User: The target is a ketosteroid isomerase-like enzyme from Alphaproteobacteria: MRLIRRAALAALLALTGSCSAAPSATEAIERLAHDTYVAAINSNDADTLLADLTDDVVYQAPGAPEVVGKAAVGEWVRSYLATYRTKWEKTSLGFTVAGDWAFERYTYKVADTDKVTGTVITDVGKGINVFRKGKDGKWRVALDGWSSDRPVS

The starting minibinder is: DEIDRLFRLYMPGVDPELARAARRTVRRLKREGVSPREAAEEFKEFLLGRPDAPFEDLRRVFSFMRDLFGGAPEFQYALPSIILEVKRR

Modelled complex:
């Protein structure tokens, strides 16, 4: 955050009487981008999830080749959500904004419930998200790369 | 018993020849004592060999195989990538 921008934001909020409680511009972007993506995943709706991705999005899932581009990631997402009802909990450990780009280091817990039998498969791990601000001003996921903390056998 | 129990849960509605081939494959892999990573590669090749199978059949077969090799990250996220490759063939 540039000093002038932060000083201007603080001065504006001080004029409104709530300066010390206001999030930084970076914190506001983090909350929106992180929370929107987690909610989109947890909607279990492929169209909602895909709306939060860039056209050139990349997924790097554990144990698999990367998936490049919204069309291929969309097929990936539809297959995943056809198999599981998914519930993700993500915790941001760091979020950095650099112009129209942002990147986040996160940890996760997931419970995937098989839609045929109700068998629940859990995972815990860590990952990196990259976000890009579009021309419409909306931050979307450009990359999601994650790896499991469970041992490979 | 475990194989036959999960077979009865996942395979109703799956093409019978595909279901029986999947069960034979799992029995062989369990007898051979393969690792989850090795099993995942075998399952990938099994599914890739059936590009005309309906998605629902491929999904049920995969879930059956996944549960029999329990919990490994190689299985939880693998099916979508396999389906992408099936569609490209």
């Amino acid at each position: 955050m540039r000093l002038i921008r932060r000083a201007a934001l603080a001065a504006l909020l001080a004029l409104t009487g709530s300066c010390s409680a206001a999030p930084s511009a970076t914190e506001a972007i983090e909350r929106l981008a992180h929370d929107t993506y987690v909610a989109a995943i947890n909607s279990n709706d492929a169209d909602t999830l895909l709306a939060d991705l860039t056209d050139d999005v990349v997924y790097q899932a554990p144990g698999a080749p990367e998936v490049v581009g919204k069309a291929a990631v969309g097929e990936w997402v539809r297959s995943y959500l056809a198999t599981y009802r998914t519930k993700w909990e993500k915790t941001s450990l760091g979020f950095t904004v650099a112009g129209d780009w942002a990147f986040e280091r996160y940890t996760y817990k997931v419970a995937d419930t098989d839609k045929v039998t109700g068998t629940v498969i859990t995972d815990v791990g860590k990952g990196i998200n990259v976000f890009r601000k579009g021309k419409d001003g909306k931050w979307r996921v450009a990359l999601d790369g994650w790896s499991s903390d469970r041992p490979v056998s | 018993d475990e194989i036959d129990r999960l077979f009865r849960l996942y395979m109703p509605g799956v093409d019978p020849e595909l279901a029986r081939a999947a069960r034979r494959t799992v029995r062989r892999l369990k007898r051979e004592g393969v690792s989850p990573r090795e099993a995942a590669e075998e399952f990938k090749e099994f599914l890739l060999g059936r590009p005309d199978a309906p998605f629902e059949d491929l999904r049920r077969v995969f879930s059956f195989m996944r549960d029999l090799f329990g919990g490994a990250p190689e299985f939880q996220y693998a099916l979508p990538s396999i389906i992408l490759e099936v569609k490209r063939r």

Where do they meet?

Reply: Binder helix 5 lies along the target's Trp76, Ser79 and Tyr80, setting its own Tyr77 among the target's aromatic rings. Helices 1 and 4 reach the target's Asp114 to Thr117. Every structure and outcome here is computed, not measured.

User: Taking that design as the reference, how does F55I/P73E/F75Y/L84F do?

Reply: It ranks worse. In helix 4, Ile55 loses the target's Ser79 and Ala82. In helix 5, Glu73 gives up target Ser148, Tyr75 remains peripheral, and Phe84 keeps Ala72 but loses Val67, Glu75 and Trp76. Poorer packing may be responsible, though no mutation is isolated.

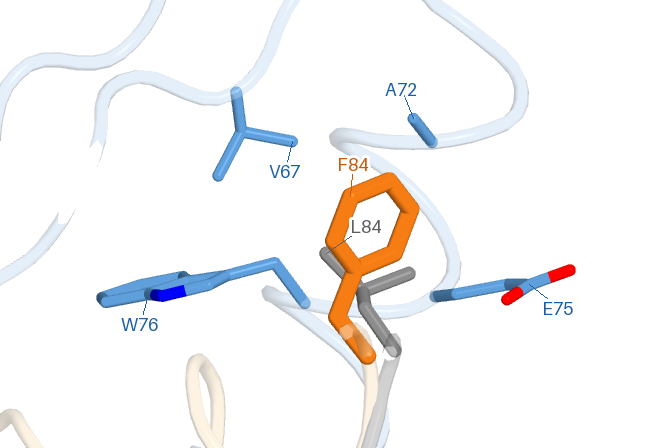
L84F beside target Val67, Ala72, Glu75 and Trp76, with the old side chain gray, the new orange and the target blue. Each close-up shows one of several predicted models, with close polar atoms joined by dashes; some don't hold up in repeat predictions, and the text doesn't count them.

User: What about E42R?

Reply: Computed binding hardly moves. Neither charge at this helix 3 position makes steady contact with the target.

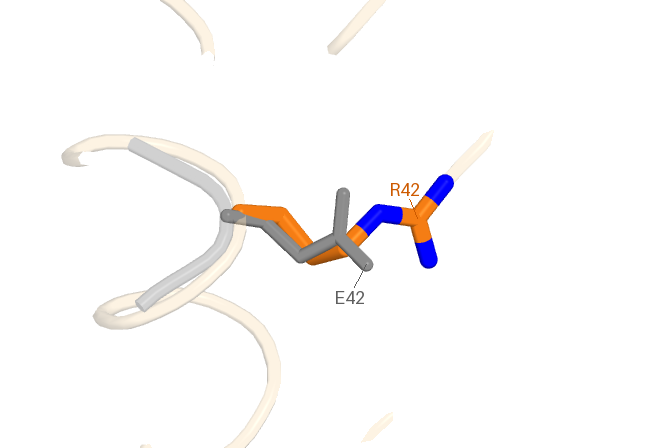
E42R, with no target residue near enough to draw.

User: And P80W?

Reply: The variant ranks far worse, with no reliable placement on the target. Pro80, in helix 5, nestles against the target's Trp76, Ser79 and Tyr80. A bulky indole probably cannot fit there, and proline may also help shape the helix.

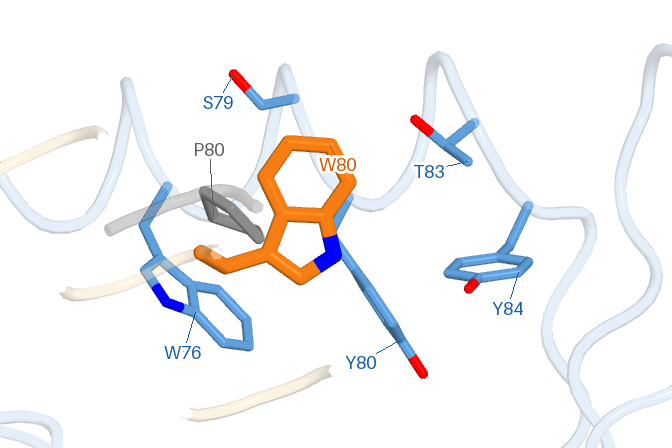
P80W with target Trp76, Ser79, Tyr80, Thr83 and Tyr84.

User: What does D4E/R31E/A40L/G71A do?

Reply: Computed binding goes up, and this becomes the reference. Positions 4, 31 and 40, in helices 1 to 3, have no lasting target contact, while loop residue 71 only grazes target Arg150 either way. The contacts don't explain the gain.

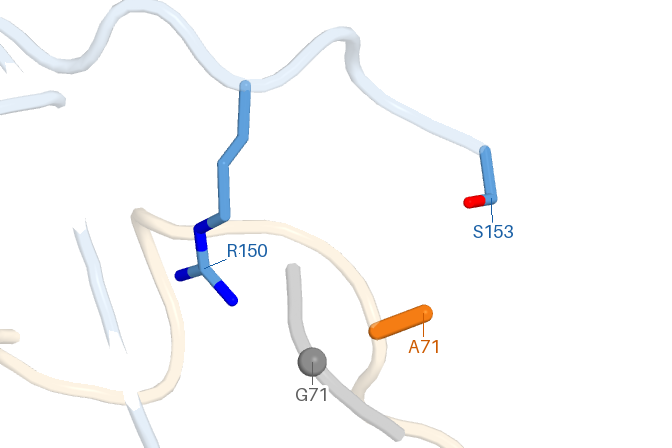
G71A near target Arg150 and Ser153.

User: How about F55Y/R66K/L79F/P80R?

Reply: It is predicted to bind far more weakly, and its position is uncertain. In the reference, Arg66 on helix 4 hydrogen-bonds to target Tyr84 and forms a salt bridge with Asp114, which lysine may not reproduce. Replacing Pro80 with something large is also suspect, but the four effects cannot be separated.

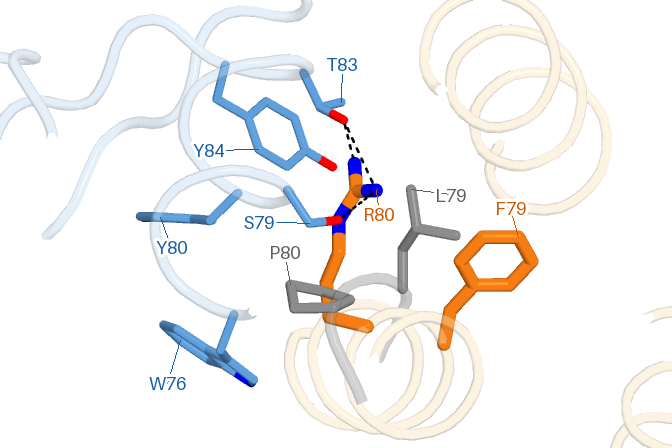
P80R and L79F with target Trp76, Ser79, Tyr80, Thr83 and Tyr84.

User: And L79F alone?

Reply: This ranks better and is carried forward, suggesting that the previous loss came from the other mutations. Leucine and phenylalanine at this helix 5 position both just brush target Thr83, so the contacts leave the improvement unexplained.

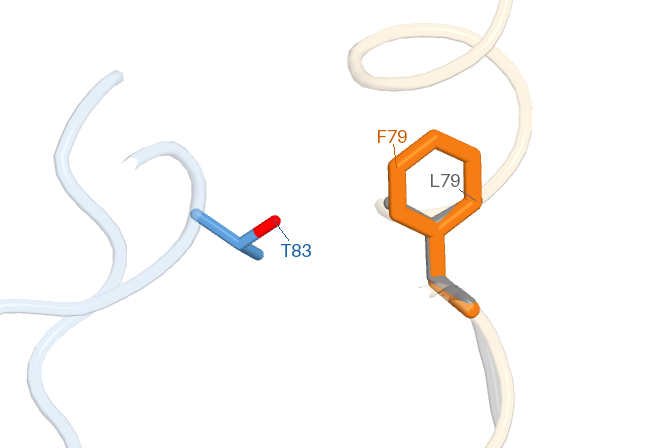
L79F beside target Thr83.

User: What happens with Y10D/Q76Y/F79Y/L84R?

Reply: Computed binding drops sharply. In helix 1, Asp10 abandons the target's Asp114, Val116 and Thr117, perhaps repelled by Asp114. In helix 5, Tyr76 touches more of the target but loses glutamine's hydrogen bond to Arg150. Tyr79 leans on target Thr83, and Arg84 trades contact with Val67 and Trp76 for a salt bridge to Glu75. The additions apparently cannot offset the losses.

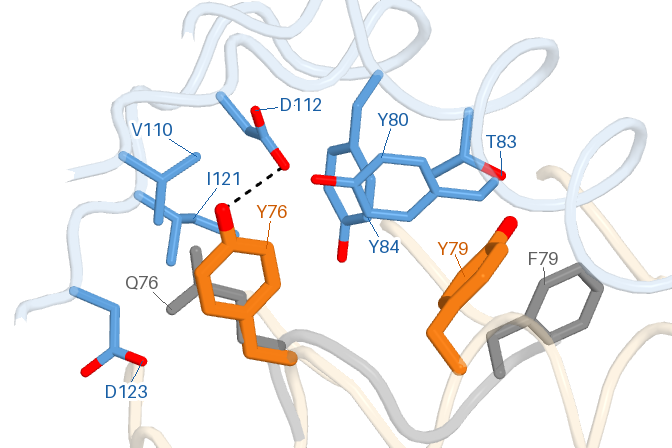
Q76Y and F79Y with target Tyr80, Thr83, Tyr84, Val110, Asp112, Ile121 and Asp123.

User: How does Y10I/R37K/D67G/L84I compare?

Reply: It ranks worse. Ile10 still meets target Val116 and Thr117, but loses Asp114 and, lacking a hydroxyl, the hydrogen bond to Thr117. Lys37 in helix 3 and Gly67 in helix 4 shed only glancing contacts, while Ile84 keeps leucine's partners. Losing Tyr10 is a plausible cause.

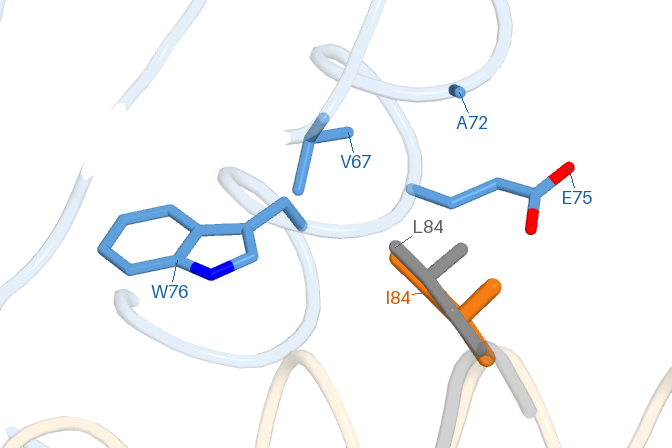
L84I with target Val67, Ala72, Glu75 and Trp76.

User: What about R60A/Q76K/F79M/P80F?

Reply: Much weaker binding is predicted. Ala60, in helix 4, no longer reaches target Val116. Lys76 forms a salt bridge with target Asp112 but gives up glutamine's hydrogen bonds to Tyr84 and Arg150, and Met79 stays marginal. Phe80 adds target Thr83 and Tyr84, yet the binder's Tyr10 loses much of its hold, so the larger ring may be shifting the whole binder.

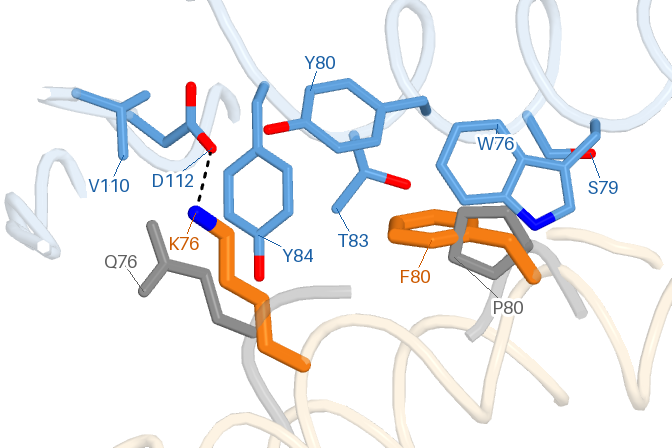
Q76K and P80F with target Trp76, Ser79, Tyr80, Thr83, Tyr84, Val110 and Asp112.

User: And A72S?

Reply: The ranking is essentially unchanged, so the reference stays. This loop serine skims more of the target's tail, Arg150 to Ser153, without forming a firm contact, while binder Ala71 slips off target Ile121.

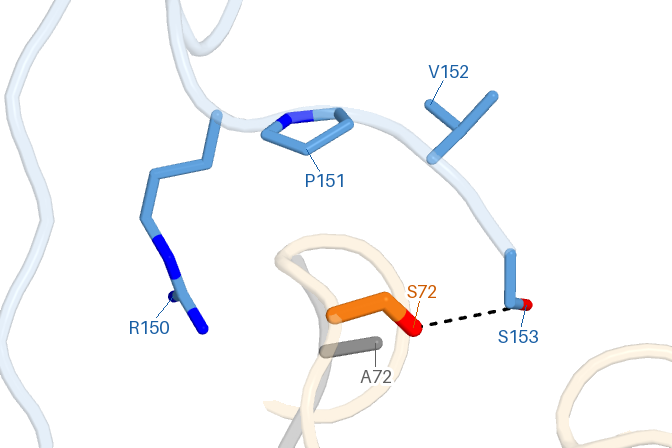
A72S beside target Arg150, Pro151, Val152 and Ser153.

User: What does F55T do?

Reply: Computed binding holds about level, and Phe55 is kept. Threonine loses the target's Ser79 and Ala82, while binder Arg59 gains a hydrogen bond to Thr83. Either the ring contributes little or that bond compensates.

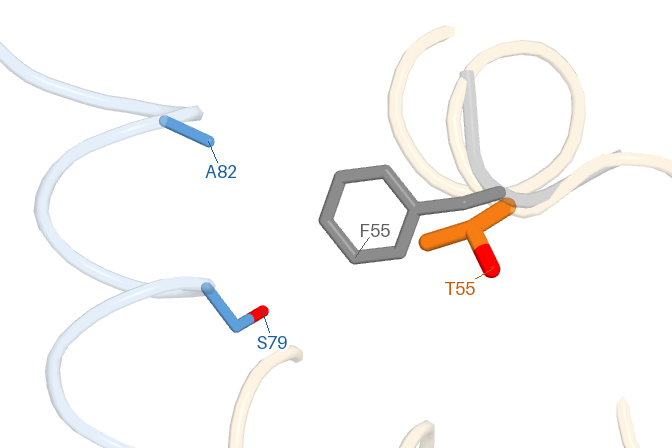
F55T with target Ser79 and Ala82.

User: How does F55L/P73Y/Q76M/Y77L fare?

Reply: It ranks far worse and has no dependable binding arrangement. The reference's Tyr77 fits among target Pro62, Tyr80, Trp88 and Trp146 and hydrogen-bonds to Asp123. Leucine offers neither ring nor hydroxyl, and methionine lacks Gln76's amide. These are likely costs, though the changes at 55 and 73 may contribute.

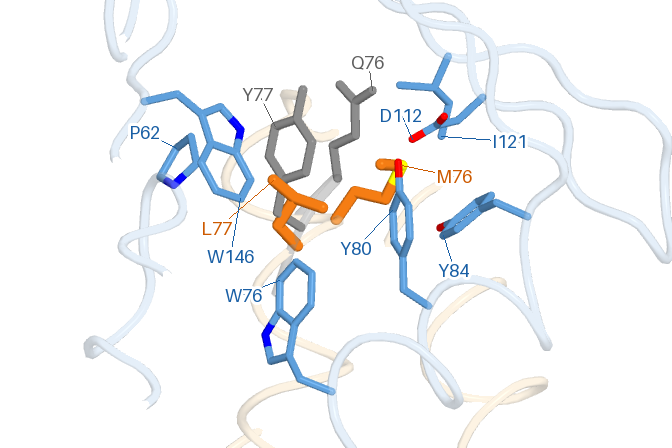
Y77L and Q76M with target Pro62, Trp76, Tyr80, Tyr84, Asp112, Ile121 and Trp146.

User: And R66Y/A72N/P73F/Y77H?

Reply: Computed binding falls steeply, with no trustworthy placement. Tyr66 cannot form a salt bridge with target Asp114, and His77 may be too short to bond with Asp123. Asn72 and Phe73 add bulk near target Arg150. Any of these could matter.

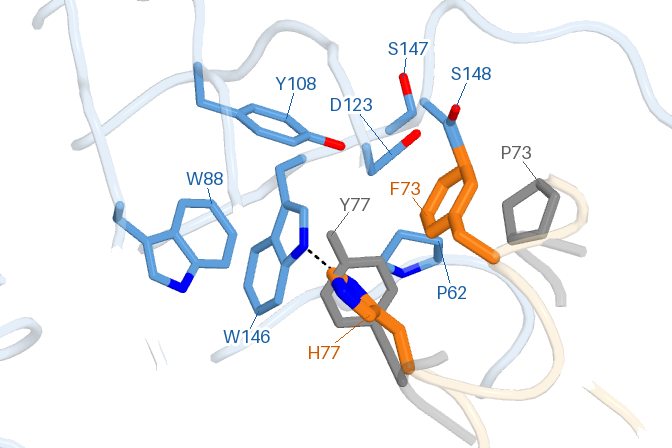
Y77H and P73F with target Pro62, Trp88, Tyr108, Asp123, Trp146, Ser147 and Ser148.

User: What about F7Y/E42R/F75L/S81T?

Reply: It is predicted to bind more tightly and becomes the reference. In helix 5, Thr81 keeps serine's hydrogen bond to target Trp76 and adds contact with Ala64, probably through its methyl group. Tyr7 in helix 1, Arg42 and Leu75 make no steady target contact. Thr81 is an appealing explanation, but it is not tested alone.

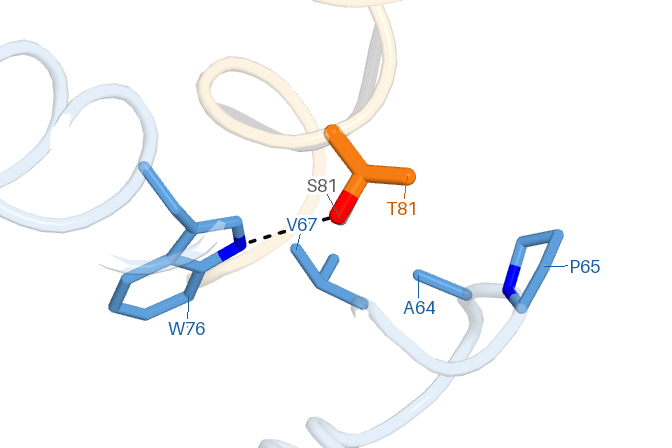
S81T with target Ala64, Pro65, Val67 and Trp76.

User: How does R59Q do?

Reply: Computed binding goes down. In helix 4, Arg59 rests against target Ala82 and Thr83. Glutamine hydrogen-bonds to Thr83 and the backbone of Ala82, but no longer packs against Ala82. Arginine's length or charge may be worth more than those bonds.

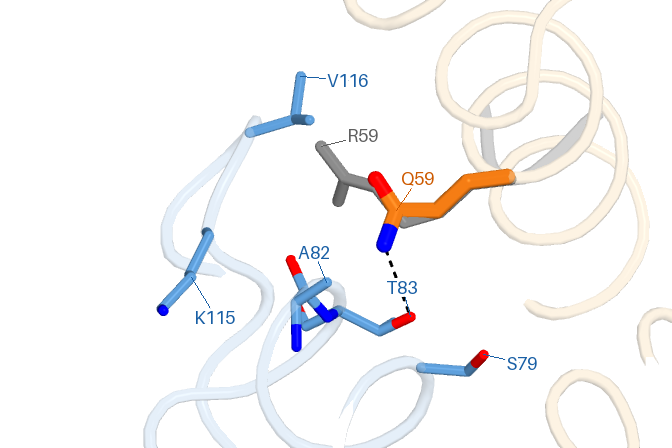
R59Q with target Ser79, Ala82, Thr83, Lys115 and Val116.

User: And Y10R/Y77F/I83L/R88L?

Reply: This variant ranks far worse. Phe77 keeps tyrosine's packing but loses the hydrogen bond to target Asp123, possibly leaving that carboxylate poorly paired. Arg10 gains a salt bridge to target Asp114 but loses Thr117. Positions 83 and 88, in helix 5, are marginal before and after. The missing tyrosine hydroxyls may explain the drop.

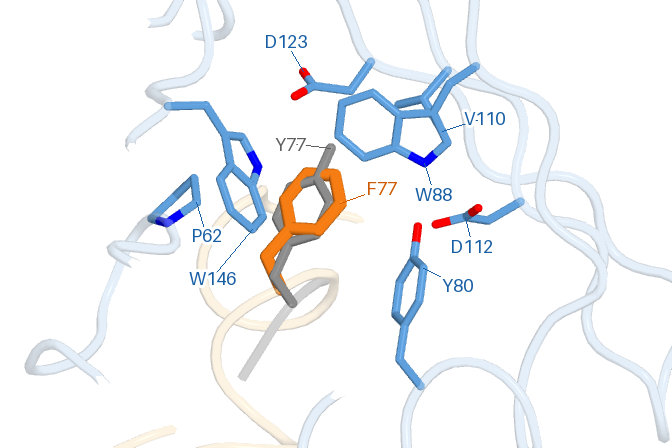
Y77F with target Pro62, Tyr80, Trp88, Val110, Asp112, Asp123 and Trp146.

User: Which design is best overall?

Reply: The one carrying D4E/F7Y/R31E/A40L/E42R/G71A/F75L/L79F/S81T ranks far better than the start and has a confidently predicted interface. Its sequence is: DEIERLYRLYMPGVDPELARAARRTVRRLKEEGVSPREALERFKEFLLGRPDAPFEDLRRVFSFMRDLFGAAPELQYAFPTIILEVKRR

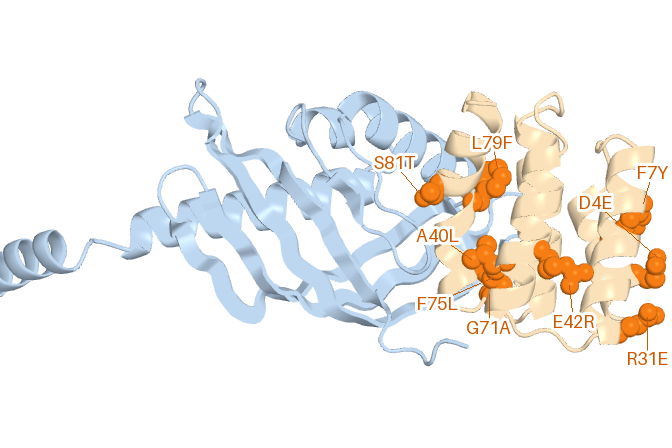
The final complex, with the target pale blue, the binder pale orange and side chains that differ from the start as orange spheres.

User: So what does this target want?

Reply: The predictions favor a helix 5 that pairs close packing with hydrogen bonds. Binder Tyr77 supplies a ring for the target's aromatic pocket and a hydroxyl for Asp123, while Gln76 links the target's Tyr84, Asp112 and Arg150. Compact Pro80, a small hydroxyl side chain at 81 and aliphatic Leu84 line up along target Trp76. Nearby, binder Tyr10 holds Thr117, Arg66 pairs with Asp114, and Pro73 meets Arg150. Much of this rests on combined mutations, so individual roles are inferred.

Single mutations support Pro80, Phe79 and Arg59, and show some tolerance at 42, 55 and 72. The predictions argue against bulk at 80, against removing the tyrosines at 10 and 77, and against trading established contacts for a new salt bridge.